User: A tyrosine on one helix sits in the middle of the site modelled on this target, an alpha-glucosidase C-terminal domain-containing protein from Enterococcus thailandicus. The binder is a nanobody.

Target sequence: INVEQALTDSSSIFYTYKKLIELRKQNEIVVWGAYRLLEDTPEKVFAYTRELGAEKWLVVTNISEELNEFRMPTPAKEVLVANYELTIESLTGEINLRPYEAFAVRL

Starting nanobody: EVQLVESGGGLVQPGGSLRLSCVGSGRISPGDVMGWYRQAPGQEPEFLARILGKVITDYADSVKGRFTISRDLAKSTVYLQMDYLKPEDTAVYYCNALIFLEADEAWGQGTQVTVSS

Folding the sequences together gives this model.
Amino acid sequence: INVEQALTDSSSIFYTYKKLIELRKQNEIVVWGAYRLLEDTPEKVFAYTRELGAEKWLVVTNISEELNEFRMPTPAKEVLVANYELTIESLTGEINLRPYEAFAVRL
Amino acid sequence: EVQLVESGGGLVQPGGSLRLSCVGSGRISPGDVMGWYRQAPGQEPEFLARILGKVITDYADSVKGRFTISRDLAKSTVYLQMDYLKPEDTAVYYCNALIFLEADEAWGQGTQVTVSS
Repeated sequence: INVEQALTDSSSIFYTYKKLIELRKQNEIVVWGAYRLLEDTPEKVFAYTRELGAEKWLVVTNISEELNEFRMPTPAKEVLVANYELTIESLTGEINLRPYEAFAVRL
Repeated sequence: EVQLVESGGGLVQPGGSLRLSCVGSGRISPGDVMGWYRQAPGQEPEFLARILGKVITDYADSVKGRFTISRDLAKSTVYLQMDYLKPEDTAVYYCNALIFLEADEAWGQGTQVTVSS
């Protein structure tokens, strides 16, 4: 199976959304953490952070068939959920979100 | 909290068409997934269709080609156009939403569709 083909399947973003809901049910930060919507994103990119004590998460989705630029608020420390292969080294500064890319990371 | 209200169900003859609507209250956005499921008595809900934004769609094989999901973002409404209806399409139809900003799931109360002569 072609990894790029599987990751760009529209079903993979739906599955990732289900995984994010599952992650919420298991984690105190999503229930009690301070919420902040990121404002300077492209029209089809949605992103927010959650923060509780020293724990901070970033959740991002690109609902577009096109690449969209996104600026990481701080470098990521760990990938929690993703529908593309991600490395911590790639998640800093300005990044390009791939078609239908969605992820949650620890910052 | 998001609330979903379905409408458009009813009695229709085999071969007929119906259009279901689901209006969301609260904070529904283009980044949320909206979809349709149905449930016949004594069975688990069956996935039918879902949409993200206005164009990213997915359909169950059982309804592909006959059912079309669409969305009016300004009205926070998702639609299910059902054509060439068959008696086996008889069920309660539920609207569903996956809310990105809350990482949560919402369900409507359901609307009955009955396909019978």

How do they meet?

Reply: That tyrosine is the target's Y17, between helical F14 and strand residues F46 and Y48. The nanobody's CDR1 and CDR2 loops cover the F14 side, while CDR3 reaches the strands and the charged K18 and R24. Numbering is sequential along each chain, not an antibody scheme. Every structure and outcome here is computed, with predicted interface quality standing in for measured affinity.

User: The first round makes the nanobody replacements L52W+E105D. What happens?

Reply: The pair ranks worse than the start. Originally, CDR2's L52 lies against the target's I13, F14, Y17 and I63, and CDR3's E105 forms a salt bridge with target K18. The variant has no reliable pose. Tryptophan may be too bulky or aspartate too short.

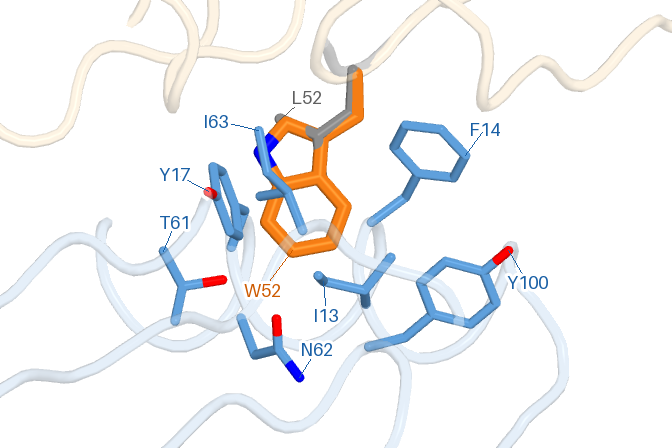
L52W, laid onto the earlier pose, near target I13, F14, Y17 and I63, with the old side chain gray, the new orange and the target blue. These views use one predicted model apiece and draw its polar contacts as dashes; some don't hold up in repeat predictions, and the text doesn't count them.

User: What about V33E+F100P?

Reply: The calculation disfavors it and cannot place it confidently. CDR1's V33 touched target F14 and Y17, while CDR3's F100 filled a pocket lined by target Y17, L20, F46, Y48, V59, V60 and T61. Glutamate puts charge on a greasy surface, and proline removes both the aromatic ring and the backbone NH, so either could be responsible.

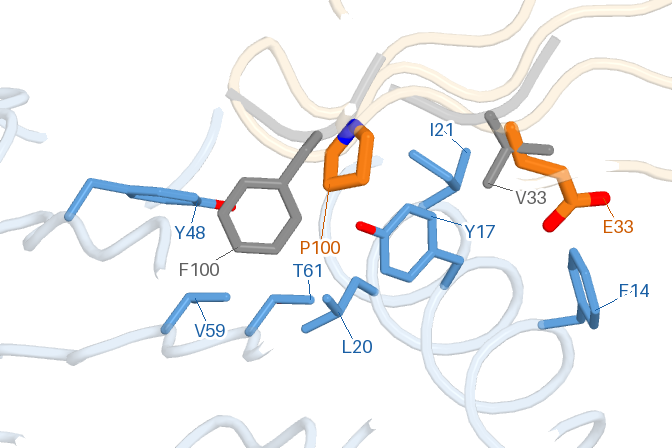
V33E+F100P with target F14, Y17, L20 and Y48.

User: And V33I+D58R+E102Q+D104L?

Reply: This ranks better and becomes the current lead. The binder's I33 extends to target I13. In CDR2, R58 trades contact with target F14 for a salt bridge to D9 and a hydrogen bond to S11. In CDR3, Q102 gains a backbone hydrogen bond to target R24, and L104 rests against that arginine without the old salt bridge. No single replacement can take the credit.

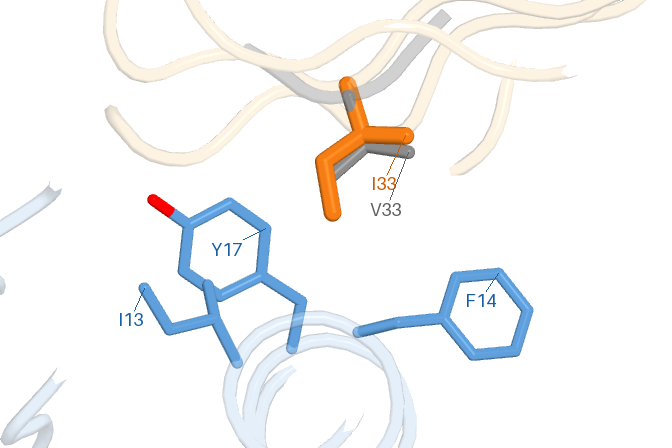
V33I with target I13, F14 and Y17.

User: How does R50M do on that design?

Reply: It ranks worse. Methionine keeps this CDR2 position against target F14 but cannot make the arginine's hydrogen bond to target S11, and the binder's R58 loses its bond there too. The polar tip seems useful in this lead.

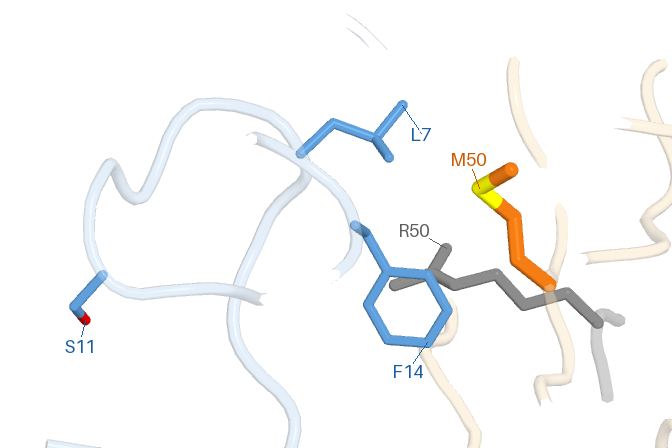
R50M with target L7, S11 and F14.

User: What comes of L98I+F100H+L101W+E105L, all in CDR3?

Reply: The set is disfavored. I98 no longer reaches target K18 and I21, H100 keeps only target Y17 and Y48 from the pocket, and L105 gives up the K18 salt bridge. W101 adds a backbone hydrogen bond to the target's R50, apparently too little compensation.

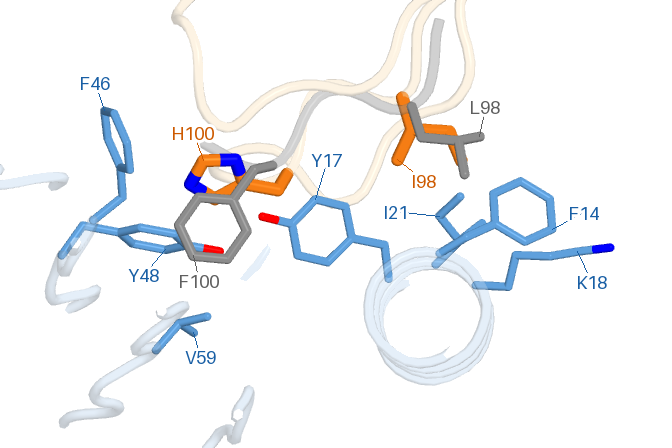
L98I+F100H with target Y17, K18, I21 and Y48.

User: Next is L98F+L104D.

Reply: It ranks far worse, with no dependable pose. The lead's L98 nestles among target F14, Y17, K18 and I21, where a rigid ring may not fit. The return to aspartate beside target R24 could also contribute.

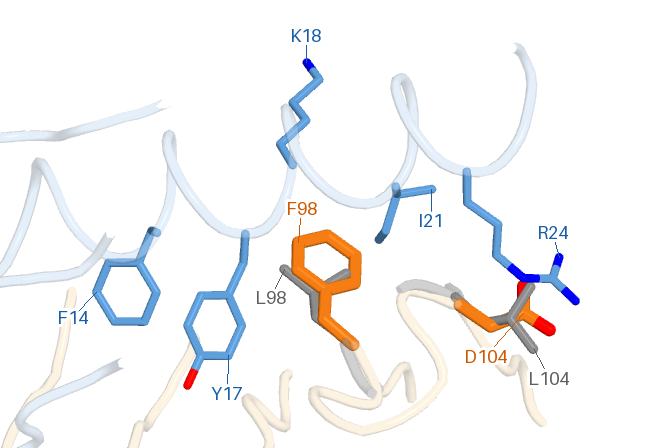
L98F+L104D with target F14, Y17, K18, I21 and R24.

User: And L98F+F100Y?

Reply: The calculation strongly disfavors this too, again leaving the pose uncertain. The shared L98F is a suspect, but tyrosine also brings a hydroxyl to the target's largely nonpolar pocket, which the binder's F100 had filled.

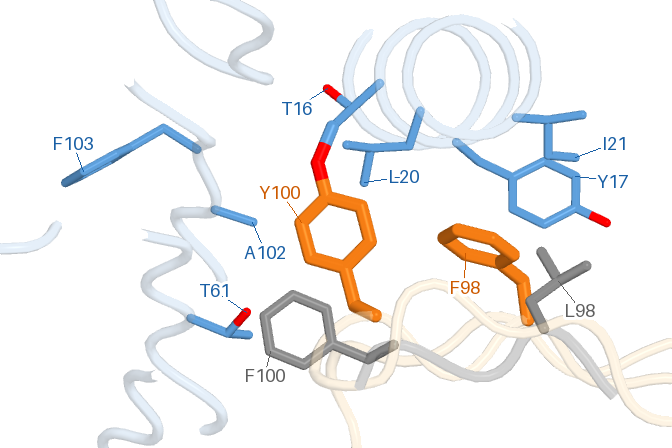
L98F+F100Y with target Y17, L20, I21 and T61.

User: How does I33Y+A103P fare?

Reply: Worse than the current lead. Y33 keeps the isoleucine's contacts and hydrogen-bonds to the target's F14 backbone, while CDR3's P103 spreads from target L20 to I21 and V30 and bonds to R24 through its backbone. However, the binder's Q102 and L104 lose their hold on R24, and R58 its bond to target S11. Those losses may outweigh the gains.

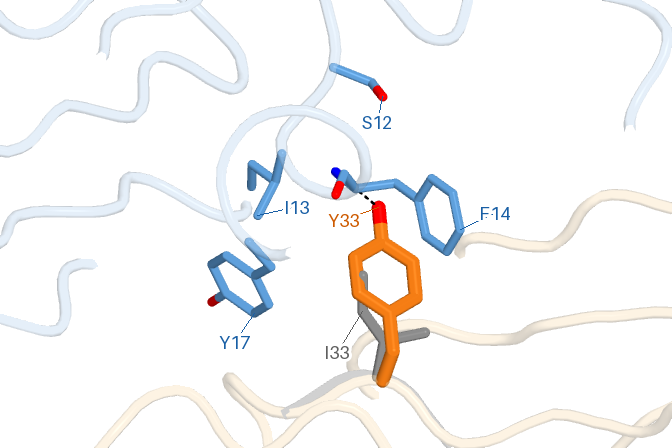
I33Y with target S12, I13, F14 and Y17.

User: What does P30T+L52I do?

Reply: It is disfavored. CDR1's T30 touches target F46 as the proline did. I52 keeps target I63 but swaps I13 for S10, and the binder's F100 slips off target V60, suggesting a poorer fit.

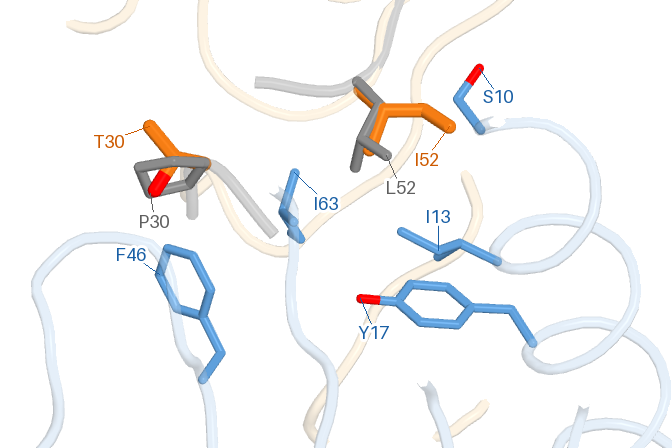
P30T+L52I with target S10, I13, F46 and I63.

User: What about G31L+L98E?

Reply: This ranks far worse and yields no trustworthy pose. CDR1's G31 made a backbone hydrogen bond to target Y17, where leucine may be crowded. Glutamate at 98 could in principle pair with target K18, but it also faces nonpolar F14 and I21.

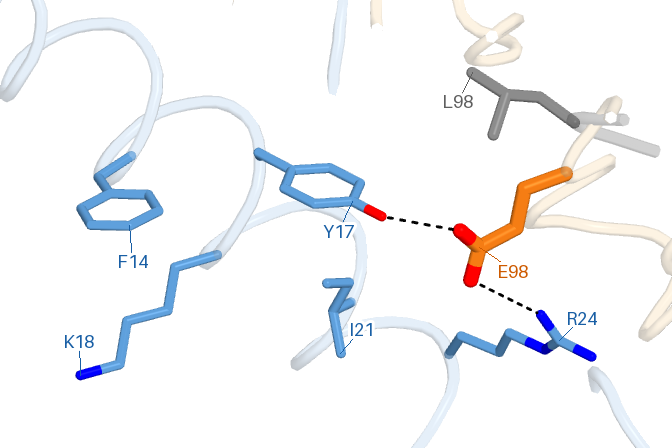
L98E with target F14, Y17, K18 and I21.

User: And G31A+T57Y?

Reply: The calculation strongly favors it, making it the current lead. A31 keeps the bond to target Y17 and adds contact with F46. In CDR2, T57 had no consistent partner, whereas Y57 lies against target L7 and F14 and hydrogen-bonds to S12 and the L7 backbone. The binder's L101 gains a backbone bond to target Y35, though its R50 and R58 release target S11. Either replacement, or both, may drive the gain.

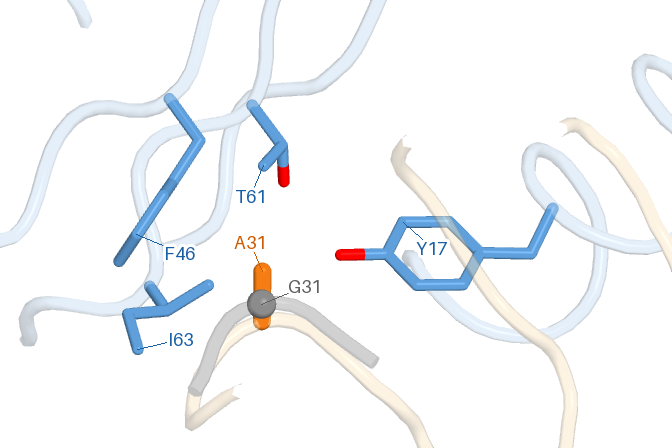
G31A with target Y17, F46, T61 and I63.

User: What does A31L do from there?

Reply: It ranks far worse. Leucine keeps the alanine's contacts with target Y17 and F46, but the binder's P30 and F100 both lose F46, and F100 also loses V60. The larger side chain probably pushes its neighbours off the surface.

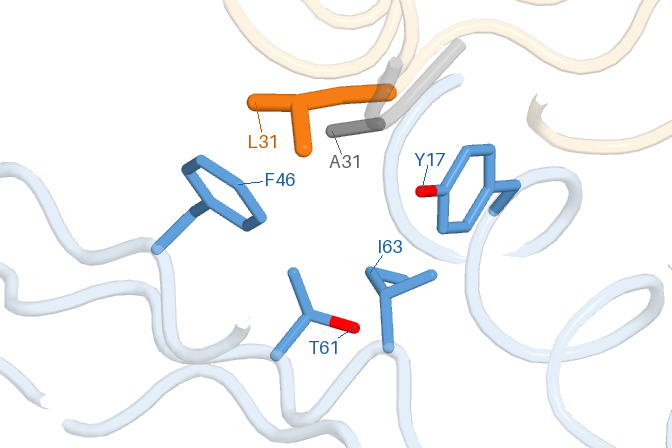
A31L with target Y17, F46, T61 and I63.

User: How about V55G+L104D?

Reply: The pair is disfavored. Neither valine nor glycine at CDR2 position 55 steadily touches the target. L104 leaned on target R24, but D104 only grazes R24 and I21, without a salt bridge. That may explain it, although glycine could also loosen CDR2.

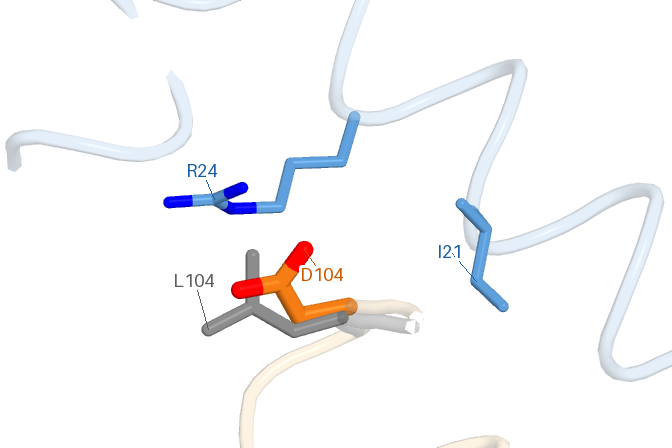
L104D with target I21 and R24.

User: And L101I+A103I?

Reply: It ranks far worse, and no pose is convincing. The lead's L101 sits against target Y48 and bonds to Y35, while A103 merely skims target L20, I21, R24, V30 and Y48. Branching next to the backbone at either position may distort CDR3.

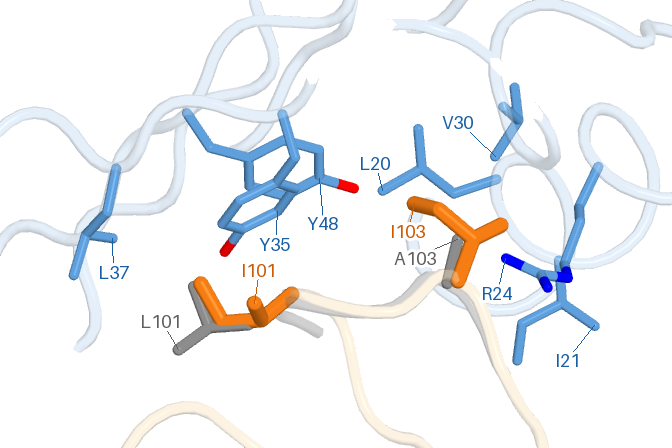
L101I+A103I, laid onto the earlier pose, with target L20, R24, Y35 and Y48.

User: What happens with I33P+L52I?

Reply: It is strongly disfavored, and the nanobody shifts. P33 keeps target Y17 but loses F14, and I52 only brushes I13 and I63. The binder's F100 also loses target L20, and L101 its bond to Y35, so the disturbance appears to reach CDR3.

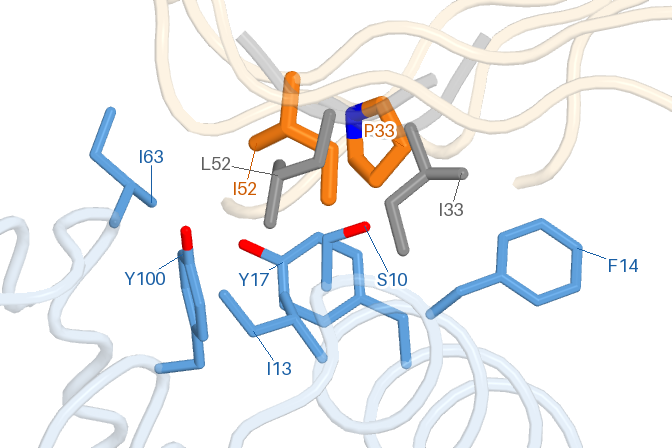
I33P+L52I with target I13, F14, Y17 and I63.

User: What about Y57K+A103F?

Reply: Far worse than the current lead, with a shifted pose. K57 keeps none of the tyrosine's contacts. F103 settles among target L20, L23, V30 and V59, but the binder's P30 and A31 leave target F46, and A31 loses its bond to Y17. The new packing may come at CDR1's expense.

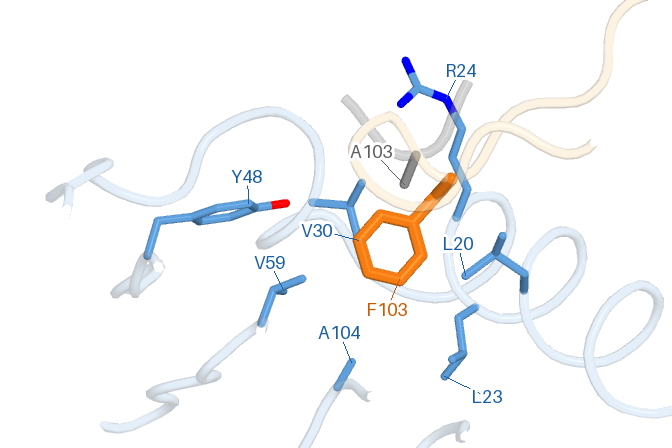
A103F with target L20, L23, V30 and V59.

User: And L52I alone?

Reply: It ranks far worse. Isoleucine still touches target I13 and I63 but loses the target's Y100. The binder's F100 again loses target L20, and L101 touches Y35 without its backbone bond. Leucine's shape seems to matter beyond its hydrophobicity, and this replacement could account for much of the earlier setbacks that include it.

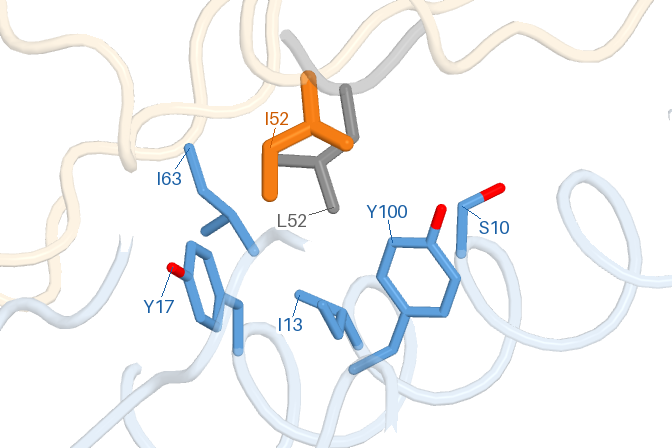
L52I with target I13, I63 and Y100.

User: How does Y57F fare?

Reply: It ranks better and becomes the current lead. Without the hydroxyl, the ring gives up its hydrogen bonds and its contacts with target L7 and F14, lying instead against target I13 and Y100. That nonpolar patch may suit an aromatic ring better, though the contacts alone do not settle why.

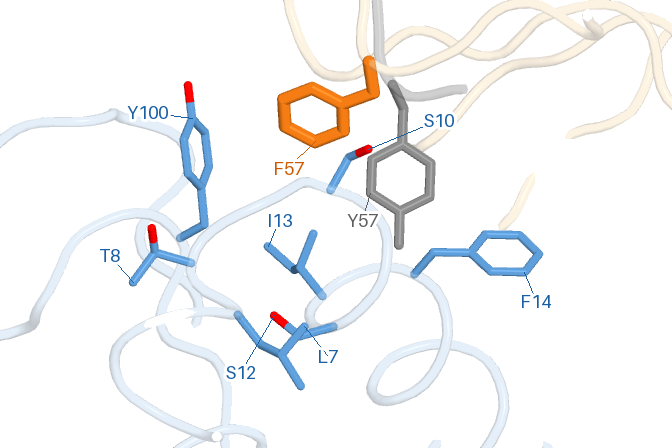
Y57F with target L7, S12, I13, F14 and Y100.

User: Which design is best overall?

Reply: The one carrying G31A+V33I+T57F+D58R+E102Q+D104L. It ranks far better than the start, and its predicted interface is confident.

Final sequence: EVQLVESGGGLVQPGGSLRLSCVGSGRISPADIMGWYRQAPGQEPEFLARILGKVIFRYADSVKGRFTISRDLAKSTVYLQMDYLKPEDTAVYYCNALIFLQALEAWGQGTQVTVSS

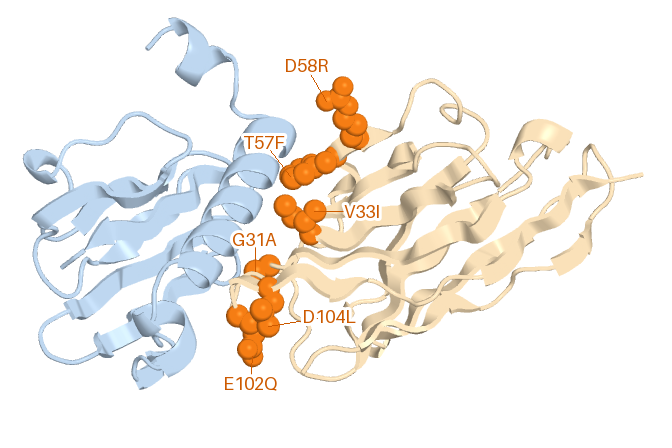
The final complex, with the target pale blue, the binder pale orange and side chains that differ from the start as orange spheres.

User: What does this target want from a binder?

Reply: The predictions favor closely fitted nonpolar side chains around target F14 and Y17. The binder's F100 fills the pocket between helix and strands, L98 covers the helix, and I33 meets F14 and Y17, although these positions are only tested alongside others. Single replacements give firmer support to a small alanine at 31 beside target F46, and to leucine at 52 and phenylalanine at 57 against target I13 and Y100.

Around that core, the favored design keeps binder R50 over target F14, E105 paired with target K18, and L104 against target R24. Backbone hydrogen bonds link binder positions 31, 100, 101 and 102 to target Y17, Y48, Y35 and R24, respectively.

The predictions argue against leucine at 31, isoleucine at 52 and methionine at 50. Less certainly, they disfavor charge or proline at 33, charge or a ring at 98, bulk at 103 and replacing F100. New contacts tend not to help when they cost neighbouring residues theirs.